A proline on an exposed strand, with a phenylalanine and a leucine for company, gives our site a distinctive nonpolar corner. The target is an ASCH domain-containing protein from unclassified Candidatus Micrarchaeota, and we start from an 89-residue helical minibinder. Everything described here, structures and outcomes alike, comes from a structure prediction model, and real binding may differ.

Here is the target: MKAKKFCIEDAFRVEKNNELLLISIQPRFSELILNGEKTVELRKRLPKKLPKFAIVYESAPKKQATFLIKIKKFDAAPAKVIWERYRNKCAISKTYFNEYYRGSKQSVALIIEKVLPLEKSISRKILQSYGLTPPQDYRYAPKEIVMDIARR

And here is the starting binder: QSLREIKREFRRQYRKQRKEFKKIMKKLKSSSLRRWIRKQYSRLMKKFRKFFRKVNSGSSSSLDELKQELNKYFRIFSWTFKNYKDFAQ

Backbone model:
């Protein structure tokens, strides 16, 4: 095959876990991810399972899932260490970083290997009809449910 | 001359990135993927041209700051085009 099919099914061929992450990102930050300015996404907790892919739901005003990311690794450490390692890759100010982690027990860096657009975006309404209400930060999405959405 | 060097490196990078982009676009088979990549590329090039206008207008930034910002764009283009090339396989 001269060109690879670019779809959710390709992500499933390499993902050994039966789940993906579903994560919510503000459109202003997702734009930075898509253009390569932001290669680290910050979270407050490490997921129990570490899947290789996440579906990115863009919050208001877009309210739809528009792309996937391939995850290189998760790095959990104290906030100071995470800042020192990733301050040039997370596309936020020190002030924003400090406020984000105020009162948090840990800092988690999600290292983005690459971005993969969805050929068809998935509306909030479609996600909700399959029981995949977009989270404030992230949740798991079962592979079989994501495949059912992709086949619609 | 360091400022002249920054301008020369900008022009070299600008031409290189446009050439690489055209090569990638020729290999892509999906029209939706081509539209998506063109959108992302256009946004990035707009920021890169804005940086060059800053350099030309006599920015208050030091030469070291301008060099650092130019190197930032080189890193961004390297990462982004590696990503786009994977789509073209």

On the binder's second helix, L33 and W36 cover the corner around target P117, while R43 and K47 pair with target E31 and E37. Its third helix lays I76, W79, N83, D86 and F87 along the target's G36 loop and the strand from I112 to P117. We compare each design with the reference, the best so far.

## Design 1: Q40R and D86K

Relative to the reference, Q40R with D86K makes the predicted interaction much weaker, leaving no reliable pose. Binder Q40 only grazes target L34, whereas D86 forms a salt bridge with target K114. A lysine there would turn attraction into repulsion, though this pair alone cannot assign blame.

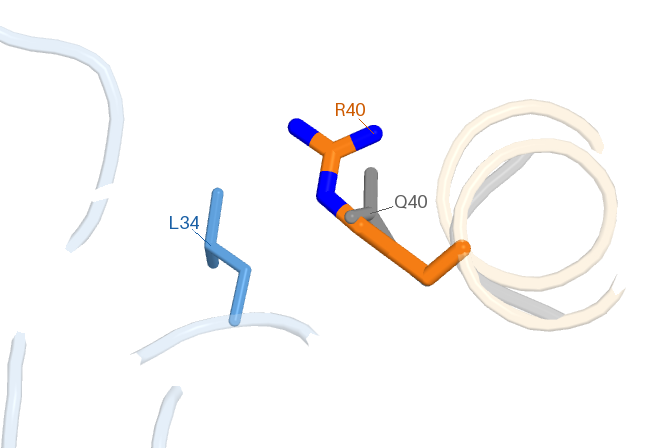
Q40R near target L34, overlaid on the earlier pose, with the old side chain gray, the new one orange and target residues blue. These views use one predicted model apiece and draw its polar contacts as dashes; the text goes by what most predictions agree on, which may be fewer bonds.

## Design 2: S30H and N83Y

The binder is changed by S30H and N83Y. What follows for predicted binding is severe impairment, with no convincing placement. Binder S30, in a loop, has no lasting contact, but N83 hydrogen-bonds to the backbone of target V115. A bulky tyrosine may not fit so close to the strand.

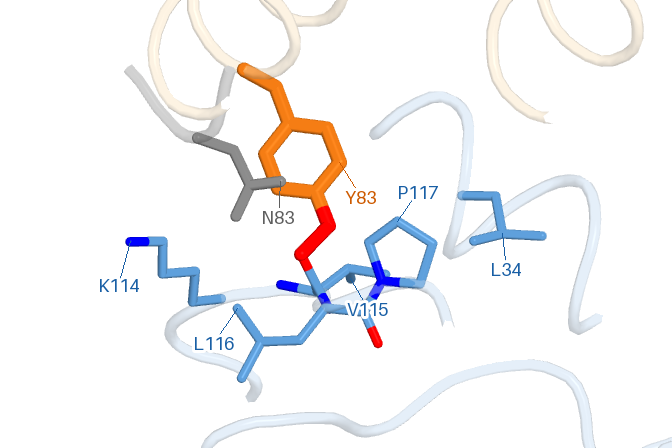
N83Y beside target K114, V115, L116 and P117.

## Design 3: K29R and F87W

Introducing K29R and F87W leaves predicted affinity about the same, so we keep the reference. The new loop arginine just brushes target A3. Binder F87 rests on target F6, L116 and P117; tryptophan keeps P117 and exchanges the others for packing and a backbone hydrogen bond at V115. Gains and losses may cancel.

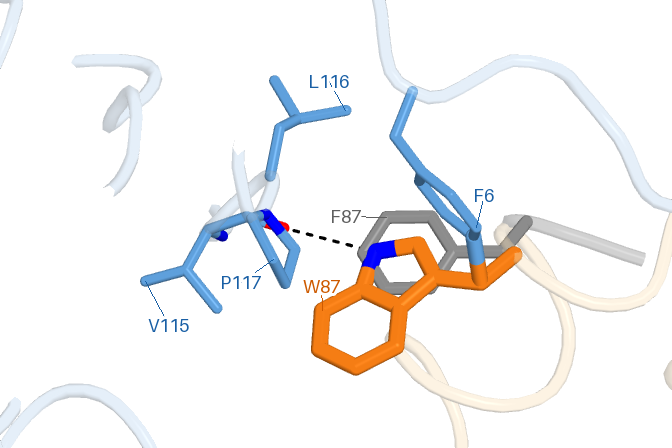
F87W with target F6, V115, L116 and P117.

## Design 4: Q40R

Once Q40R is made alone, the modelled interaction is greatly strengthened, and this becomes the reference. Where glutamine only grazed target L34, arginine lies against it, forms a salt bridge with E31 and hydrogen-bonds to N35. Its long stem and charged tip seem well matched to this helix. That also points to D86K as the trouble in design 1.

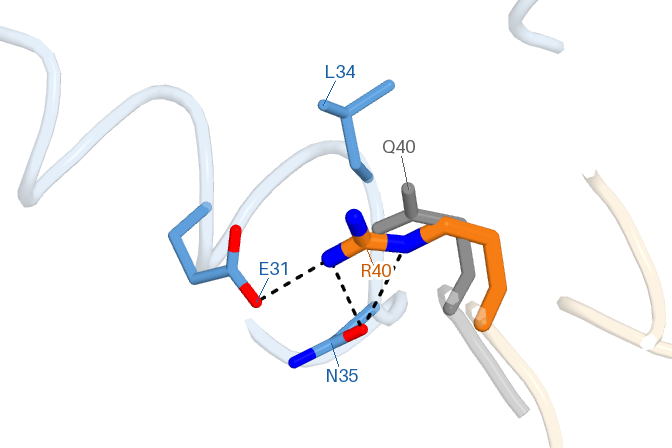
Q40R with target E31, L34 and N35.

## Design 5: R75N and F87E

Compared with the reference, R75N with F87E gives a much weaker predicted interaction and no dependable pose. Binder R75 has only a glancing contact with target N88. F87 sits among target F6, L116 and P117, where a carboxylate would probably be costly to bury.

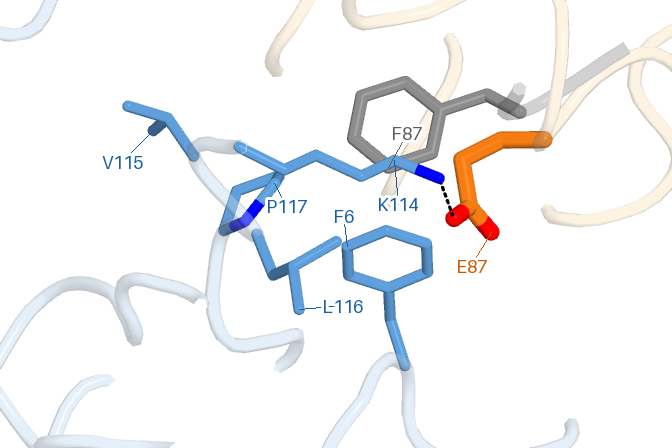
F87E near target F6, K114, V115, L116 and P117.

## Design 6: L33D and R43A

Now we change the binder by L33D and R43A. Predicted binding suffers badly, and the model cannot settle on a complex. Aspartate puts charge where binder L33 lay against target P117, and alanine removes R43's salt bridge to target E31. Either could be responsible.

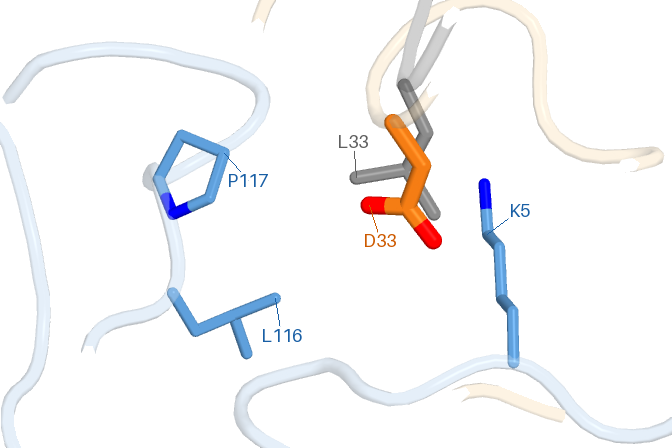
L33D overlaid on the earlier pose, near target K5, L116 and P117.

## Design 7: L33V and I76T

Introducing L33V and I76T sharply lowers predicted affinity, again without a trustworthy pose. Valine may be too short to reach target P117, while threonine brings a hydroxyl to where binder I76 meets target G36 and E37. We cannot separate these effects.

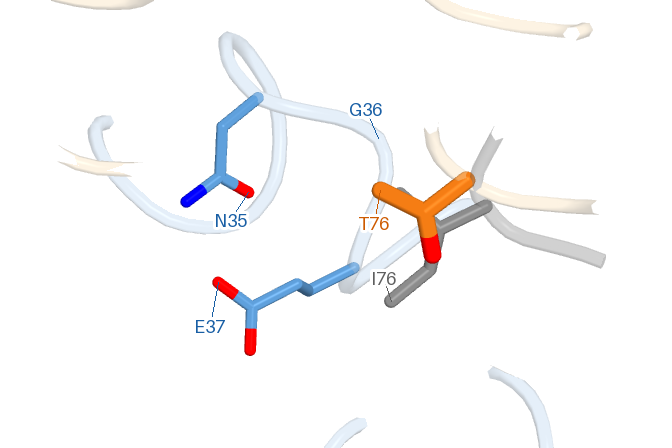
I76T beside target N35, G36 and E37.

## Design 8: S32N and D86N

Once S32N and D86N are made, the predicted interaction is seriously undermined. Binder position 32 makes no stable contact either way. At 86, the salt bridge to target K114 fades to a faint touch, and binder K29 and W79 lose target A3 and E113, respectively. Together with design 1, this suggests the negative charge matters.

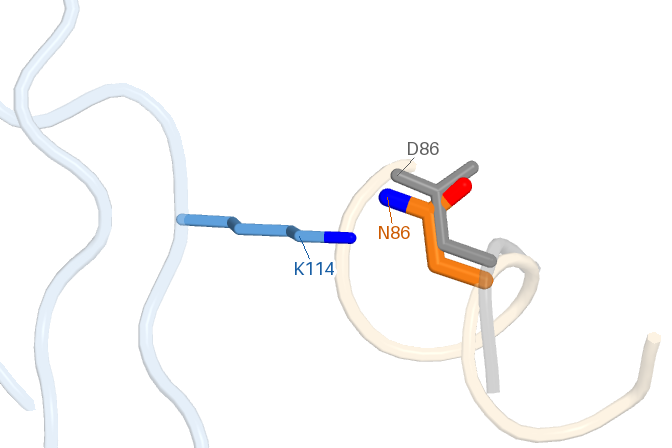
D86N opposite target K114.

## Design 9: R43H

Relative to the reference, R43H makes the modelled interaction neither stronger nor weaker, and we leave it aside. Histidine gives up the salt bridge with target E31 but hydrogen-bonds to N35 and E37. These bonds may compensate, especially with binder R40 available to pair with E31.

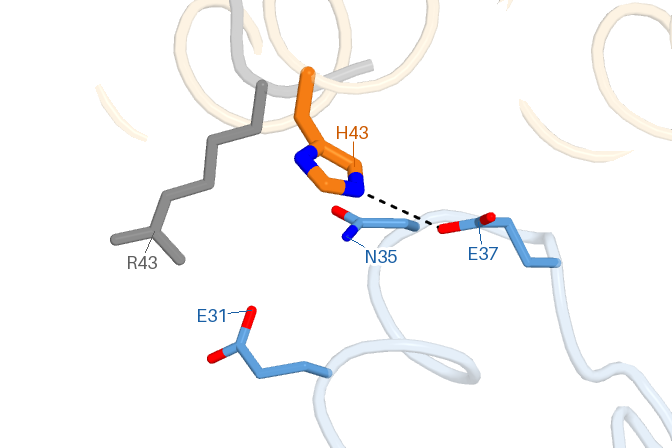
R43H with target E31, N35 and E37.

## Design 10: R40N

The binder is changed by R40N, and the predicted result is a large impairment. Asparagine loses the salt bridge to target E31 and hardly reaches L34 and N35. A new hydrogen bond from binder T80 to the N35 backbone apparently cannot make up for a short, neutral side chain here.

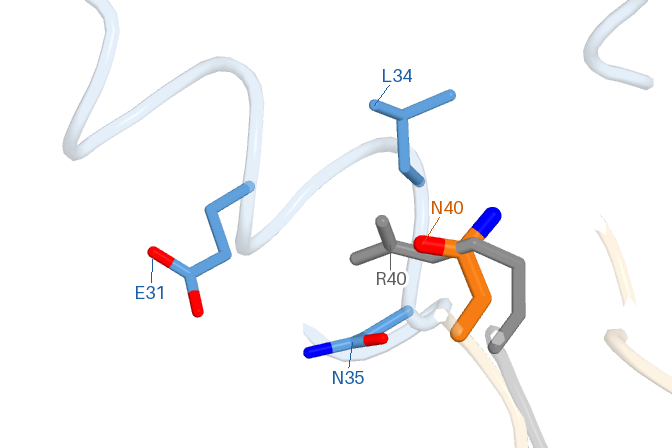
R40N facing target E31, L34 and N35.

## Design 11: W79F and F87L

Introducing W79F and F87L raises predicted affinity, and both enter the reference. Phenylalanine at 79 still covers target G36, T39, I112 and E113, but loses K114 and the hydrogen bond to the I112 backbone. Leucine at 87 retains only P117. These losses do not explain the gain, and neither edit can claim it alone.

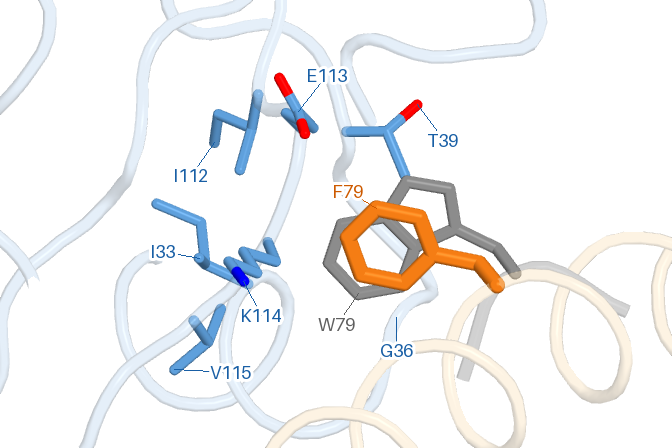
W79F with target G36, T39, I112, E113 and K114.

## Design 12: R18K and I76A

Once R18K and I76A are made, the modelled interaction is strengthened, and we carry both forward. Position 18, on the binder's first helix, has no lasting target contact before or after. Alanine at 76 still meets target G36 and E37, while binder L44 now reaches N35 and E37, and T80 rests on N35. The smaller side chain may let the helices settle closer, though it is not tested alone.

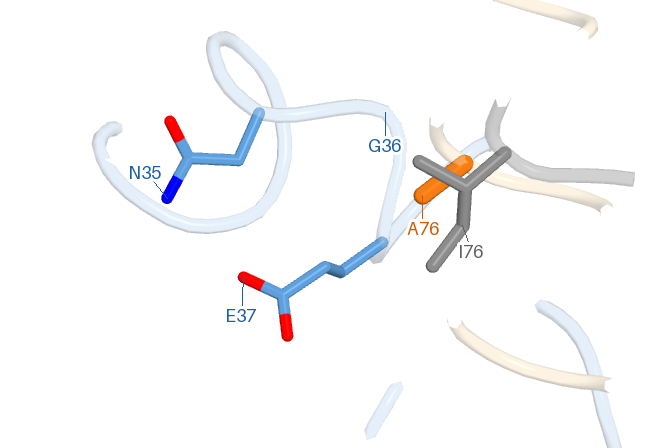
I76A beside target N35, G36 and E37.

## Design 13: N83F

Against the reference, N83F makes the predicted interaction far weaker, with no credible pose. Binder N83 nestles against target K114 and V115 and hydrogen-bonds to the V115 backbone. A phenyl ring is larger and cannot offer that bond, which supports our reading of tyrosine in design 2.

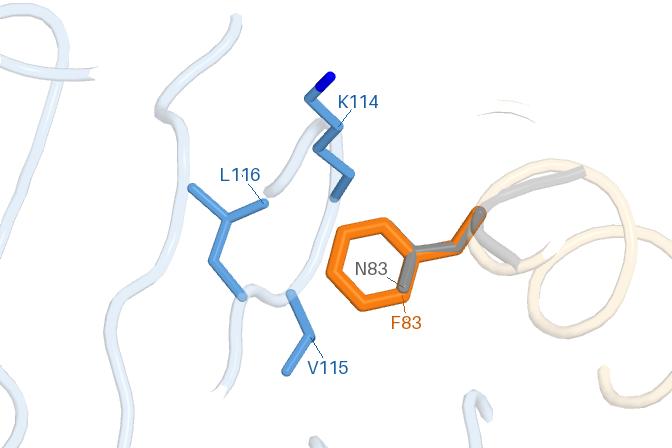
N83F overlaid on the earlier pose, near target K114, V115 and L116.

## Design 14: R40K and K72R

Here the binder takes R40K and K72R, and predicted binding is heavily impaired. Position 72 stays without a stable contact. Lysine at 40 keeps target L34 but loses E31 and N35, and binder K47 no longer packs against E37. Charge alone seems insufficient: arginine's broad tip can serve two partners at once.

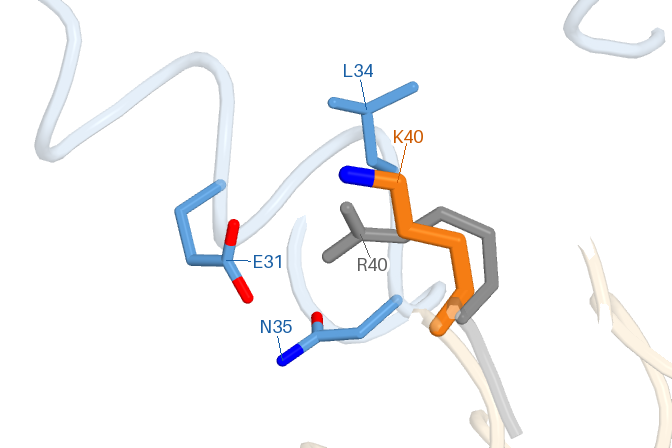
R40K with target E31, L34 and N35.

## Design 15: R43K

Introducing R43K keeps predicted affinity roughly where it is, and the reference stands. Lysine preserves the salt bridge with target E31. The same substitution that loses contacts at binder position 40 is tolerated here, perhaps because it has a simpler job.

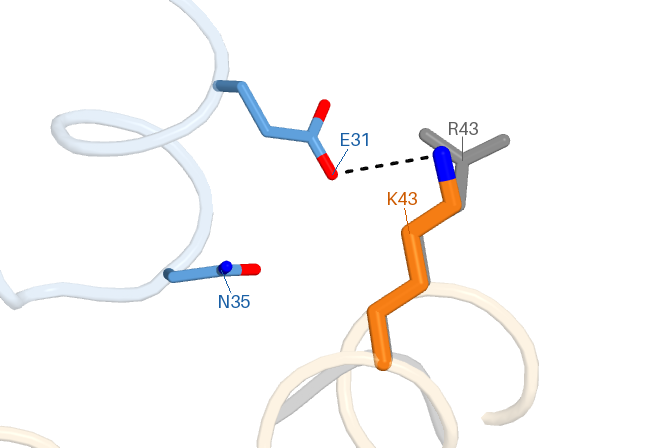
R43K near target E31 and N35.

## Design 16: R40E

Once R40E is made, the predicted interaction is severely undermined, and no reliable pose remains. Glutamate puts a negative charge where arginine paired with target E31, so repulsion is the likely cause.

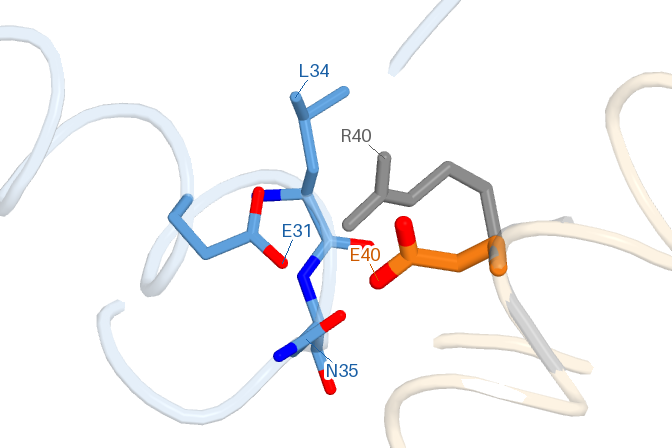
R40E overlaid on the earlier pose, near target E31, L34 and N35.

## What this target wants

The best overall is design 12, carrying R18K, Q40R, I76A, W79F and F87L. It has a confidently modelled interface and is predicted to bind far better than the start.

Its sequence is: QSLREIKREFRRQYRKQKKEFKKIMKKLKSSSLRRWIRKRYSRLMKKFRKFFRKVNSGSSSSLDELKQELNKYFRAFSFTFKNYKDLAQ

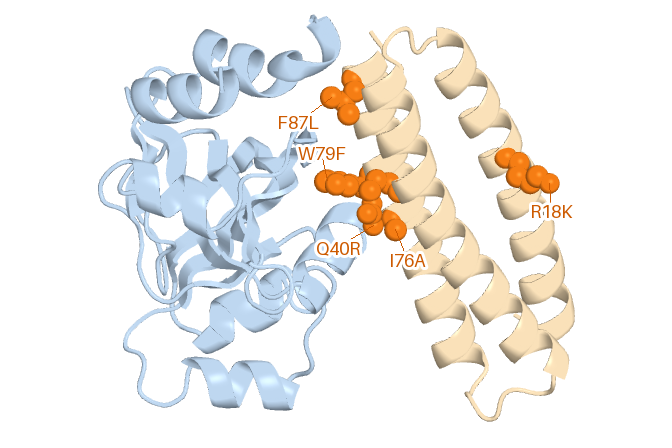
The final complex, with the target pale blue, the binder pale orange and side chains changed from the start as orange spheres.

The predictions most clearly favor arginine at binder position 40, engaging target E31, L34 and N35 together. Glutamine, asparagine and glutamate do much worse, as does lysine in a paired edit. Position 43 accepts arginine, lysine or histidine, and K47 supplies a positive partner for target E37.

Along the target strand, they favor asparagine at binder 83, bonded to the V115 backbone, and disfavor aromatic rings there. Aspartate at 86 looks worth keeping, although its changes were always paired and its bridge to K114 is not among the final model's contacts.

Elsewhere, the favored side chains are mostly nonpolar: alanine at binder 76 against the target's G36 loop, phenylalanine at 79 over T39 and I112, and L33 and W36 around F6, V115 and P117. Position 87 accommodates phenylalanine, tryptophan or leucine. On the evidence of paired edits, the predictions argue against acids at 33 or 87, beside the proline where we began.